Client: The target is a DUF3237 family protein from Pseudomonadota: MMFPTLDDDSARFGLRLALRLAVTLGPDEEMGACAGGLRRNYPITGGCFVGRNIRGAVIGSGADISVLRPDGICEVDALYRIRAEDGTIIVVHNHGLYDAPEFGPRGRDYLVTRPAFIAPTGQHDWLNRSLFIGTVDDIEGGVLVSCYEVHRSQAA

The starting nanobody, numbered sequentially like the target, is: QVQLVESGGGLVQAGGSLRLSCTASGRTSGVYLMAWFRQAPGKERDRVSAILLVFGTAWYHDSVKGRFTISRDNAKNTVYLQMNSLKPEDTAVYYCAAADGFNPYRGRKFDYWGQGTQVTVSS

In silico complex, binder last:
């Protein structure tokens, strides 16, 4: 069997902004050293979001359950719910990796997530049928989460 | 607040060794990462080495890898930098730094800095 090539065909994928969430955070919860790393949690207290034909509020329950691993990588792992203006409740699970330069001589400034959704059958269930990549940015009182749908580029 | 005090600097001949110490005091319970930086005259401050205190995981700048070793003594709230095979280009003020409370969502800076200790390597 011959090895596959590593020819770069990354252009076969694209990203399309799907949701942006302004998530408010409460006081952090220091847990200290645990199995697998140093742990700290960030309670989610509310917020708002907008997306494609959807907007609404972040429900003030849930948290980011984060860990700093012994290898210096931070994992973020947020689980919460949002409520659309039409009353629809959607679960958001946003897991990501943060690799910061201060943890090593060759560290990189990298915070990328993979948000996932559980939407009920209906007009918002397109969220269940795609994979997403996300970013998280610091804002006053919380974070701004941007979720980008991964799509295949159409053939020419 | 956390205070950091460096010691162990001095004058040494090229090829020699020095051991720097940095002792943390005050409210140290959230300190998870300590590092050594250095600044030569007219240059920017460079990161030399860092250590995760609980796990002992260490990182080194390429220019010192194999010659410098960072270690810690958590019972004494102290980190060490063992500097071997010193070269004149290692001459700098060496600073200890500490980070308190990791936060992946906010920019991470070292929160506390020592006053620095001079290391001079003569030929």
């Amino acid at each position: 069997m011959m090895f596959p090539t590593l020819d770069d065909d990354s252009a076969r994928f694209g990203l399309r902004l799907a949701l942006r969430l302004a998530v408010t955070l409460g006081p952090d919860e220091e847990m200290g050293a645990c199995a697998g790393g140093l742990r700290r949690n960030y309670p989610i207290t509310g917020g708002c979001f907008v997306g494609r034909n959807i907007r609404g509020a972040v429900i003030g329950s849930g948290a980011d359950i984060s860990v700093l691993r012994p290898d210096g990588i931070c994992e973020v792992d947020a689980l919460y719910r949002i409520r659309a203006e039409d009353g629809t409740i959607i679960v958001v699970h946003n897991h990501g990796l943060y690799d910061a330069p201060e943890f090593g001589p060759r560290g990189r400034d990298y915070l990328v997530t993979r948000p996932a959704f559980i939407a009920p059958t209906g007009q918002h269930d397109w969220l269940n049928r795609s994979l997403f990549i996300g970013t998280v940015d610091d804002i006053e009182g919380g974070v701004l989460v941007s979720c980008y749908e991964v799509h295949r580029s159409q053939a020419a | 607040q956390v205070q950091l005090v460096e010691s162990g600097g001095g004058l040494v001949q090229a090829g020699g060794s020095l051991r720097l110490s940095c002792t943390a005091s005050g409210r140290t319970s959230g300190v998870y990462l300590m590092a050594w930086f250095r600044q030569a005259p007219g240059k920017e401050r460079d990161r030399v080495s860092a250590i995760l205190l609980v796990f002992g995981t260490a990182w080194y700048h390429d220019s010192v890898k194999g010659r410098f070793t960072i270690s810690r003594d958590n019972a004494k709230n102290t980190v060490y930098l063992q500097m071997n095979s010193l070269k004149p280009e290692d001459t700098a003020v060496y600073y200890c730094a500490a980070a308190d409370g990791f936060n992946p969502y906010r920019g991470r800076k070292f929160d506390y800095w020592g006053q620095g200790t001079q290391v001079t390597v003569s030929s």

Consultant: All structures and effects of sequence changes here are inferred from predictions, not measured.

Client: The first trial is Y32R/W59Y/Y105N. What happens?

Consultant: Computed binding drops sharply, and no reliable pose remains. Originally, the binder's Y32 in CDR1 lies against target L38, L68 and F103, and its W59 in CDR2 covers target loops around G72 and P105. Its Y105 in CDR3 hydrogen bonds to target D64 amid Y42, V76, V136 and V143. Asparagine probably cannot fill that largely hydrophobic site, though any of the three changes could be responsible.

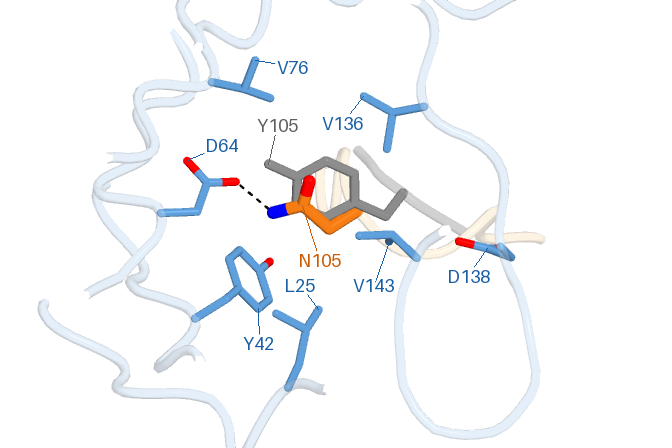
Y105N near target Y42, D64 and V143, with the old side chain gray, the new one orange and target residues blue. The close-ups each come from a single predicted structure, whose polar contacts are dashed; the description keeps to bonds found in a majority of the models.

Client: What about L33F/F102Y/P104R?

Consultant: Computed binding goes down. In CDR1, F33 adds a contact with target L68, and in CDR3, R104 forms a salt bridge with target D64 but gives up proline's contacts with target C74 and V76. The binder's F102 was nestled among target L38, R39, R40, V67, L68 and C74, whereas tyrosine only grazes R40. That lost packing plausibly outweighs the gains.

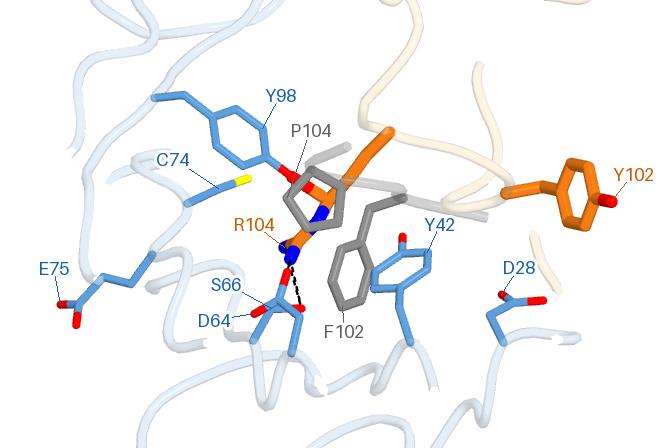
F102Y/P104R near target Y42, D64 and S66, with the old binder laid onto the new pose.

Client: And Y32L/R106G?

Consultant: This pair lowers computed binding. The smaller leucine still reaches target L38 but not L68 or F103, while glycine removes CDR3's salt bridge to target D138. Either loss could matter.

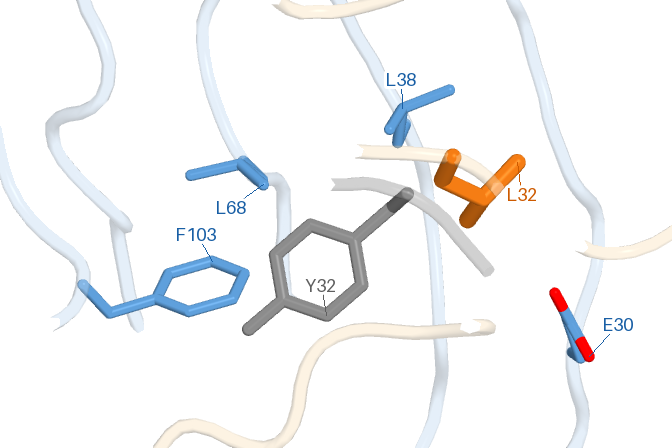
Y32L with target L38, L68 and F103.

Client: How does Y32V/N103Y fare?

Consultant: Computed binding falls. Valine, like leucine, keeps only target L38, and the new CDR3 tyrosine touches target Y42 just as asparagine did. The two trials suggest that binder position 32 benefits from an aromatic ring's reach, though neither isolates it.

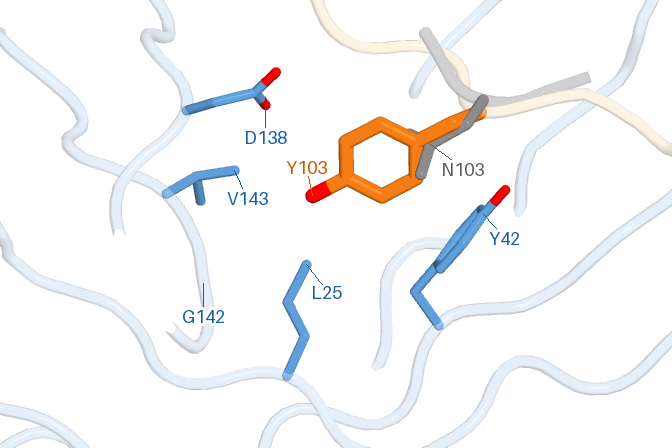
N103Y near target L25, Y42 and D138.

Client: What does T57D/P104K do?

Consultant: It sends computed binding far down, leaving no dependable pose. The binder's T57 in CDR2 hydrogen bonded to the backbone of target P70, and its P104 sat against target Y42, C74, V76 and Y98. Aspartate may be a poor substitute for the hydroxyl donor, and lysine brings charge to a mostly nonpolar patch.

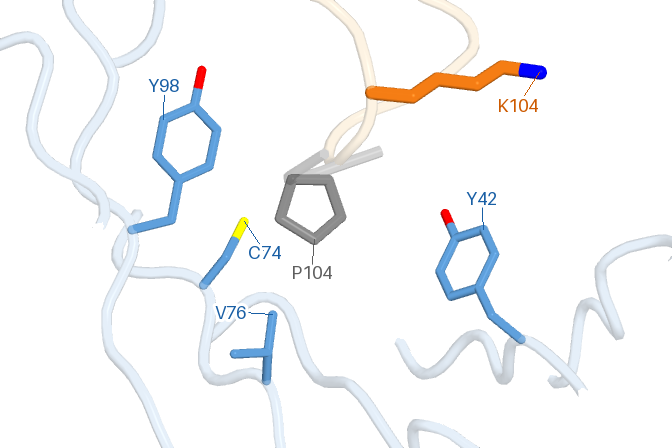
P104K near target Y42, V76 and Y98, with the variant laid onto the earlier design's pose.

Client: Next is F55L/P104I.

Consultant: Computed binding plunges, and the binder cannot be placed with confidence. Its F55 in CDR2 rested on target G37, L38 and P70. Both replacements stay hydrophobic, so shape may matter: leucine lacks the flat ring, and isoleucine lacks proline's backbone constraint.

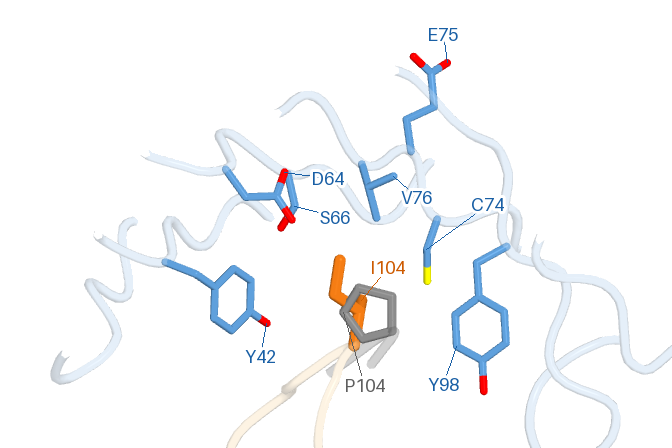
P104I among target Y42, C74, V76 and Y98.

Client: What if P104I comes with other changes, as A50K/G101N/P104I?

Consultant: Computed binding goes down. I104 keeps all four of proline's partners, and K50 in CDR2 hydrogen bonds to the backbone of target E102 and G104. N101 in CDR3 only brushes target R40, as glycine did. However, binder L52 loses target P70, and binder W59 loses target F103 and G104, perhaps displaced by the lysine. Since isoleucine can fit here, F55L looks more suspect in the previous trial.

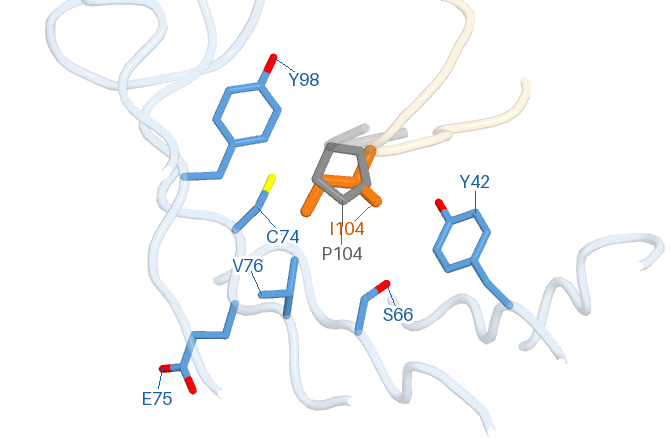
P104I with target Y42, S66, V76 and Y98.

Client: And F55I/Y105K?

Consultant: The result is a steep fall in computed binding, with no trustworthy pose. Two aromatic rings disappear together. Lysine could in principle pair with target D64, but probably makes a poor replacement for tyrosine against the surrounding valines.

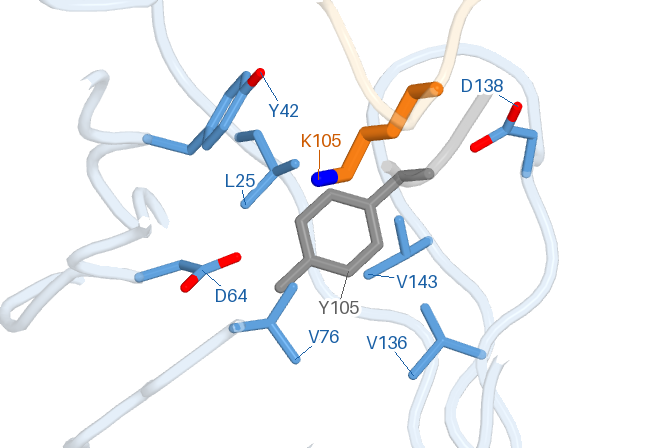
Y105K near target D64, V76, V136 and V143.

Client: What comes of G107S/F110K, both in CDR3?

Consultant: Computed binding goes up, making this the best design so far. Glycine had no steady contact, whereas S107 hydrogen bonds to target D138 through both backbone and side chain. K110 gives up phenylalanine's contact with target E102. Elsewhere, binder A35 and F37 meet target F103, while binder F102 loses its backbone bonds to target R40 and Y42. Serine's new bonds may explain the gain, but the pose also shifts.

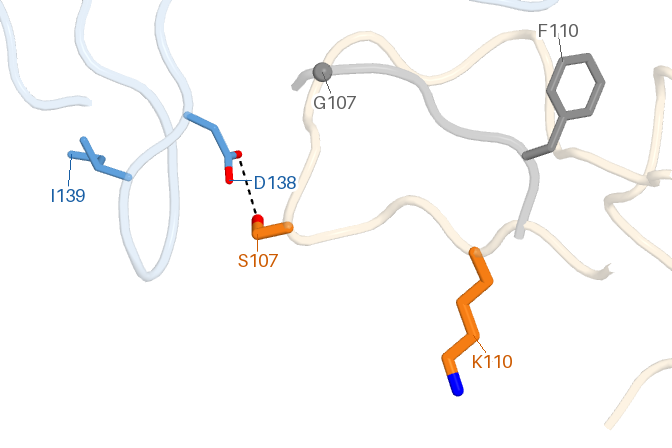
G107S/F110K with target D138 and I139, the old binder laid onto the new pose.

Client: Building on that, what about L33A/V54D/N103S?

Consultant: Computed binding rises, and these changes join the best design so far. A33 still touches target F103, D54 in CDR2 still touches target L38, and S103 stays against target Y42 while losing a backbone bond to target Y98. Binder R47, in the framework, gains contact with target E102, and binder W59 with target D71. The contacts don't clearly explain the improvement.

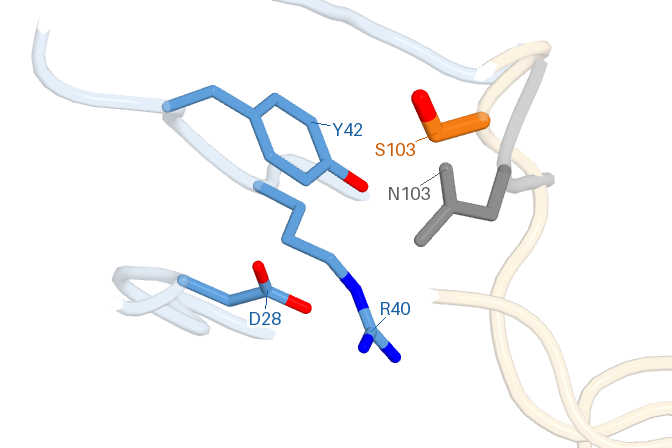
N103S near target D28, R40 and Y42.

Client: Then A99S/K109R, in CDR3?

Consultant: Up goes computed binding, so both changes are carried forward. S99 touches target F103 as alanine did. R109 keeps lysine's hydrogen bond to target Y98 and adds a salt bridge with target E102, although binder D100 loses its own with target R40. Arginine's broad, charged tip can serve two partners, which may account for the gain.

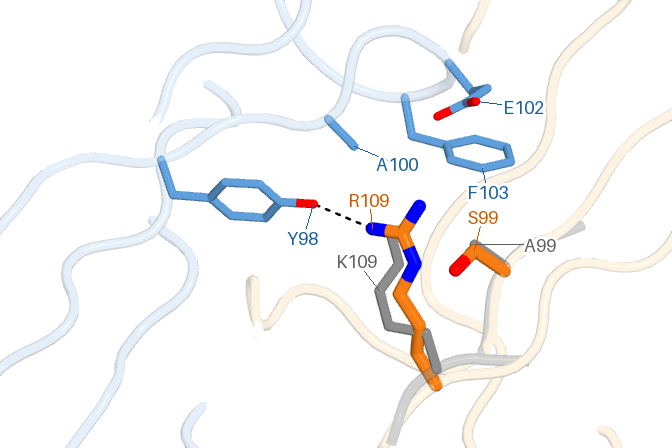
A99S/K109R with target Y98, E102 and F103.

Client: How about A58T/R106K?

Consultant: Computed binding declines. Binder position 58 in CDR2 has no steady contact either way, and K106 keeps the backbone bond to target D138. The cost may be indirect: binder R109 loses its bridge to target E102, and binder R47 its bond to the backbone of target P101, even as binder D100 regains its bridge.

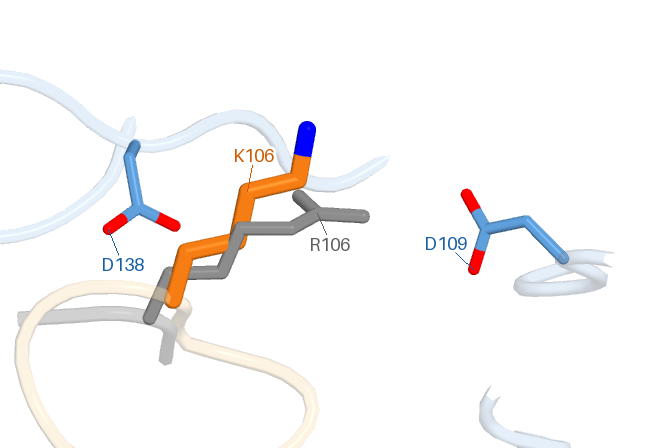
R106K near target D109 and D138.

Client: What happens with L52N/D111S?

Consultant: Computed binding goes down heavily. L52 in CDR2 only skimmed the target around L68, P70 and F103, and asparagine also makes little contact. S111 removes a CDR3 negative charge near target E102, which might have been expected to help. But binder W59 loses target D71 and G104, and binder F37 loses target E102. Leucine may support its neighbors, though the direct contacts don't explain so large a drop.

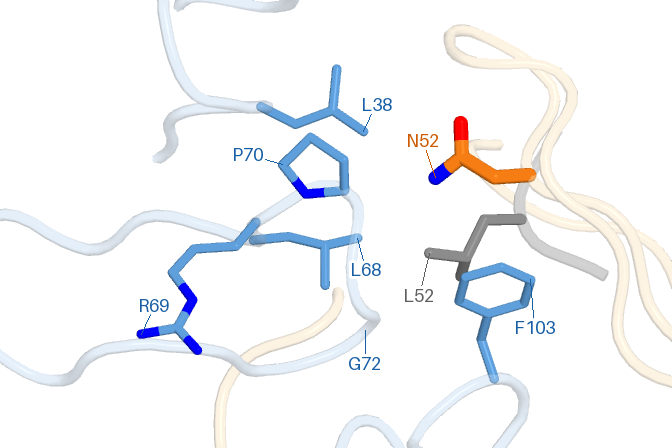
L52N near target L38, L68, P70 and F103.

Client: And D54Y/W59M/R106N?

Consultant: These reduce computed binding. Y54 adds a contact with target A33, but M59 keeps only target P105, losing D71, G72 and G104, and N106 lacks the backbone bond to target D138. A flexible methionine seems unable to span both target loops as tryptophan does.

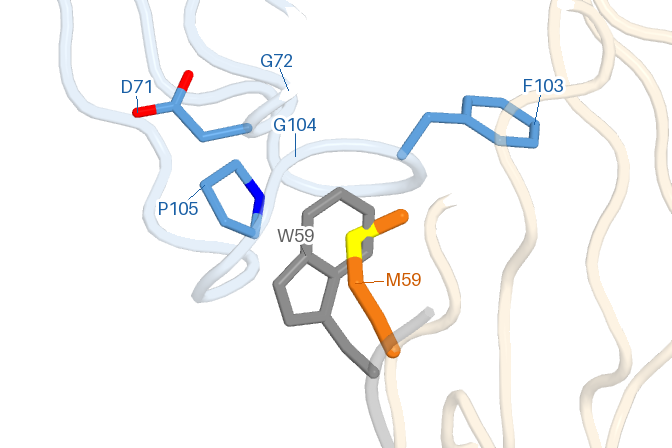
W59M with target D71, G72, G104 and P105.

Client: What about A33I/F55Y/T57A?

Consultant: Computed binding ends up lower. I33 still meets target F103, and Y55 retains all of phenylalanine's partners. Alanine has no hydroxyl, so the hydrogen bond to the backbone of target P70 disappears, and binder R47 also loses target P101 and E102. Those losses are plausible causes.

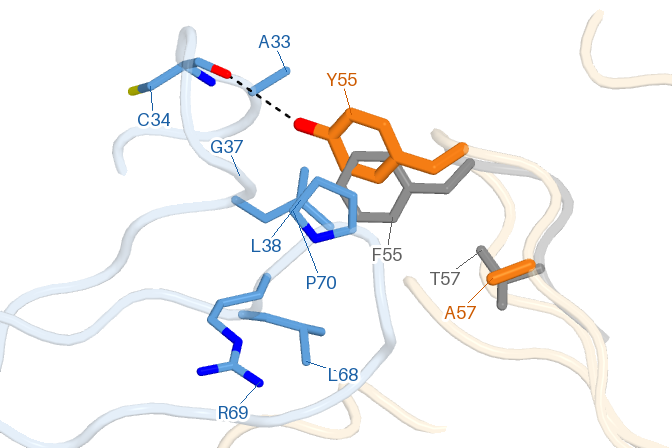
F55Y/T57A near target G37, L38 and P70.

Client: How does D54G/D100P turn out?

Consultant: There is a drop in computed binding. P100 in CDR3 preserves the backbone bond to target R40, but glycine leaves target L38, and neighboring binder F55 loses it too. Having a side chain at 54 may help hold CDR2 there, though proline could also strain CDR3.

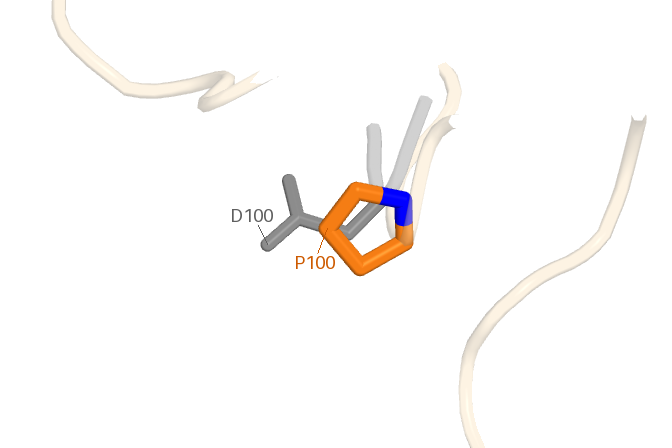
Close-up of D100P, with no target residue near enough to be drawn.

Client: And L52M/Y105L/R109Q?

Consultant: Computed binding falls a long way. M52 makes firmer contact with target L68, P70 and G72. However, L105 loses target V136 and the hydrogen bond to target D64, while Q109 loses both the bond to target Y98 and the bridge to target E102. Extra hydrophobic contact apparently cannot make up for those polar links.

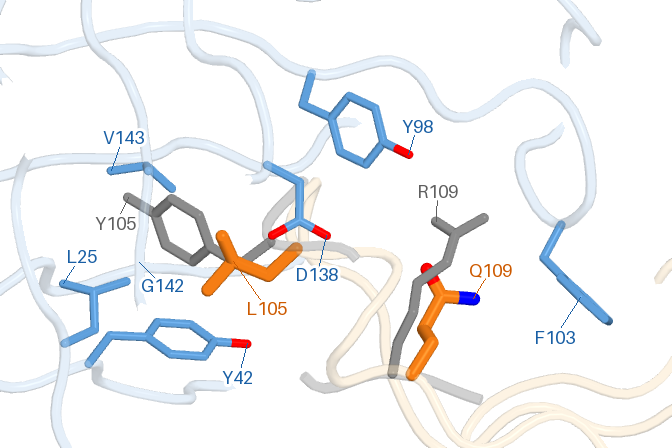
Y105L/R109Q with target L25, Y42, Y98 and F103.

Client: Which design comes out best overall?

Consultant: The one carrying L33A/V54D/A99S/N103S/G107S/K109R/F110K. Its computed binding is far above the start's, with a confidently predicted interface: QVQLVESGGGLVQAGGSLRLSCTASGRTSGVYAMAWFRQAPGKERDRVSAILLDFGTAWYHDSVKGRFTISRDNAKNTVYLQMNSLKPEDTAVYYCAASDGFSPYRSRRKDYWGQGTQVTVSS

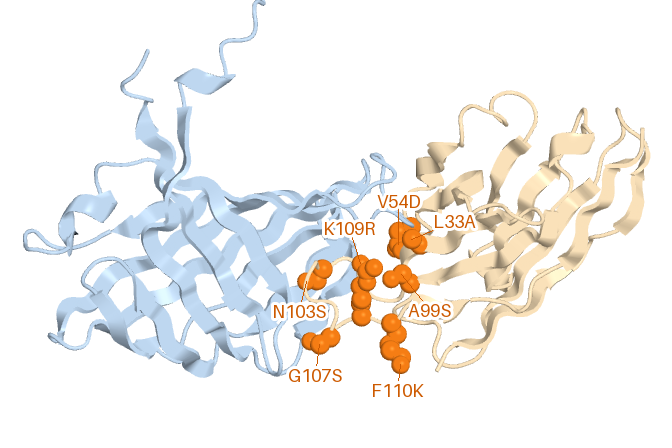
The final complex, target pale blue and binder pale orange, with side chains that differ from the start as orange spheres.

Client: So what does this target want from a binder?

Consultant: The predictions favor a CDR3 that fills the hydrophobic patches on the target's strands: binder F102 near target L38, V67 and L68, binder P104 against target V76 and Y98, and binder Y105, with its ring on target Y42 and its hydroxyl at target D64. They also favor aromatics at binder 32, 55 and 59, leucine at 52, and a hydroxyl at 57 for the backbone of target P70.

Binder R47 and R109 suit the acidic target E102, and binder R108 pairs with target D28. Small residues at binder 33, 99 and 103 appear in the gains, as does serine at 107, although its bonds to target D138 are not evident in the final model.

The predictions argue against removing the aromatic rings, putting charge at binder 104, or trading established hydrogen bonds for extra packing. Since every trial combines changes, each single-position preference remains an inference.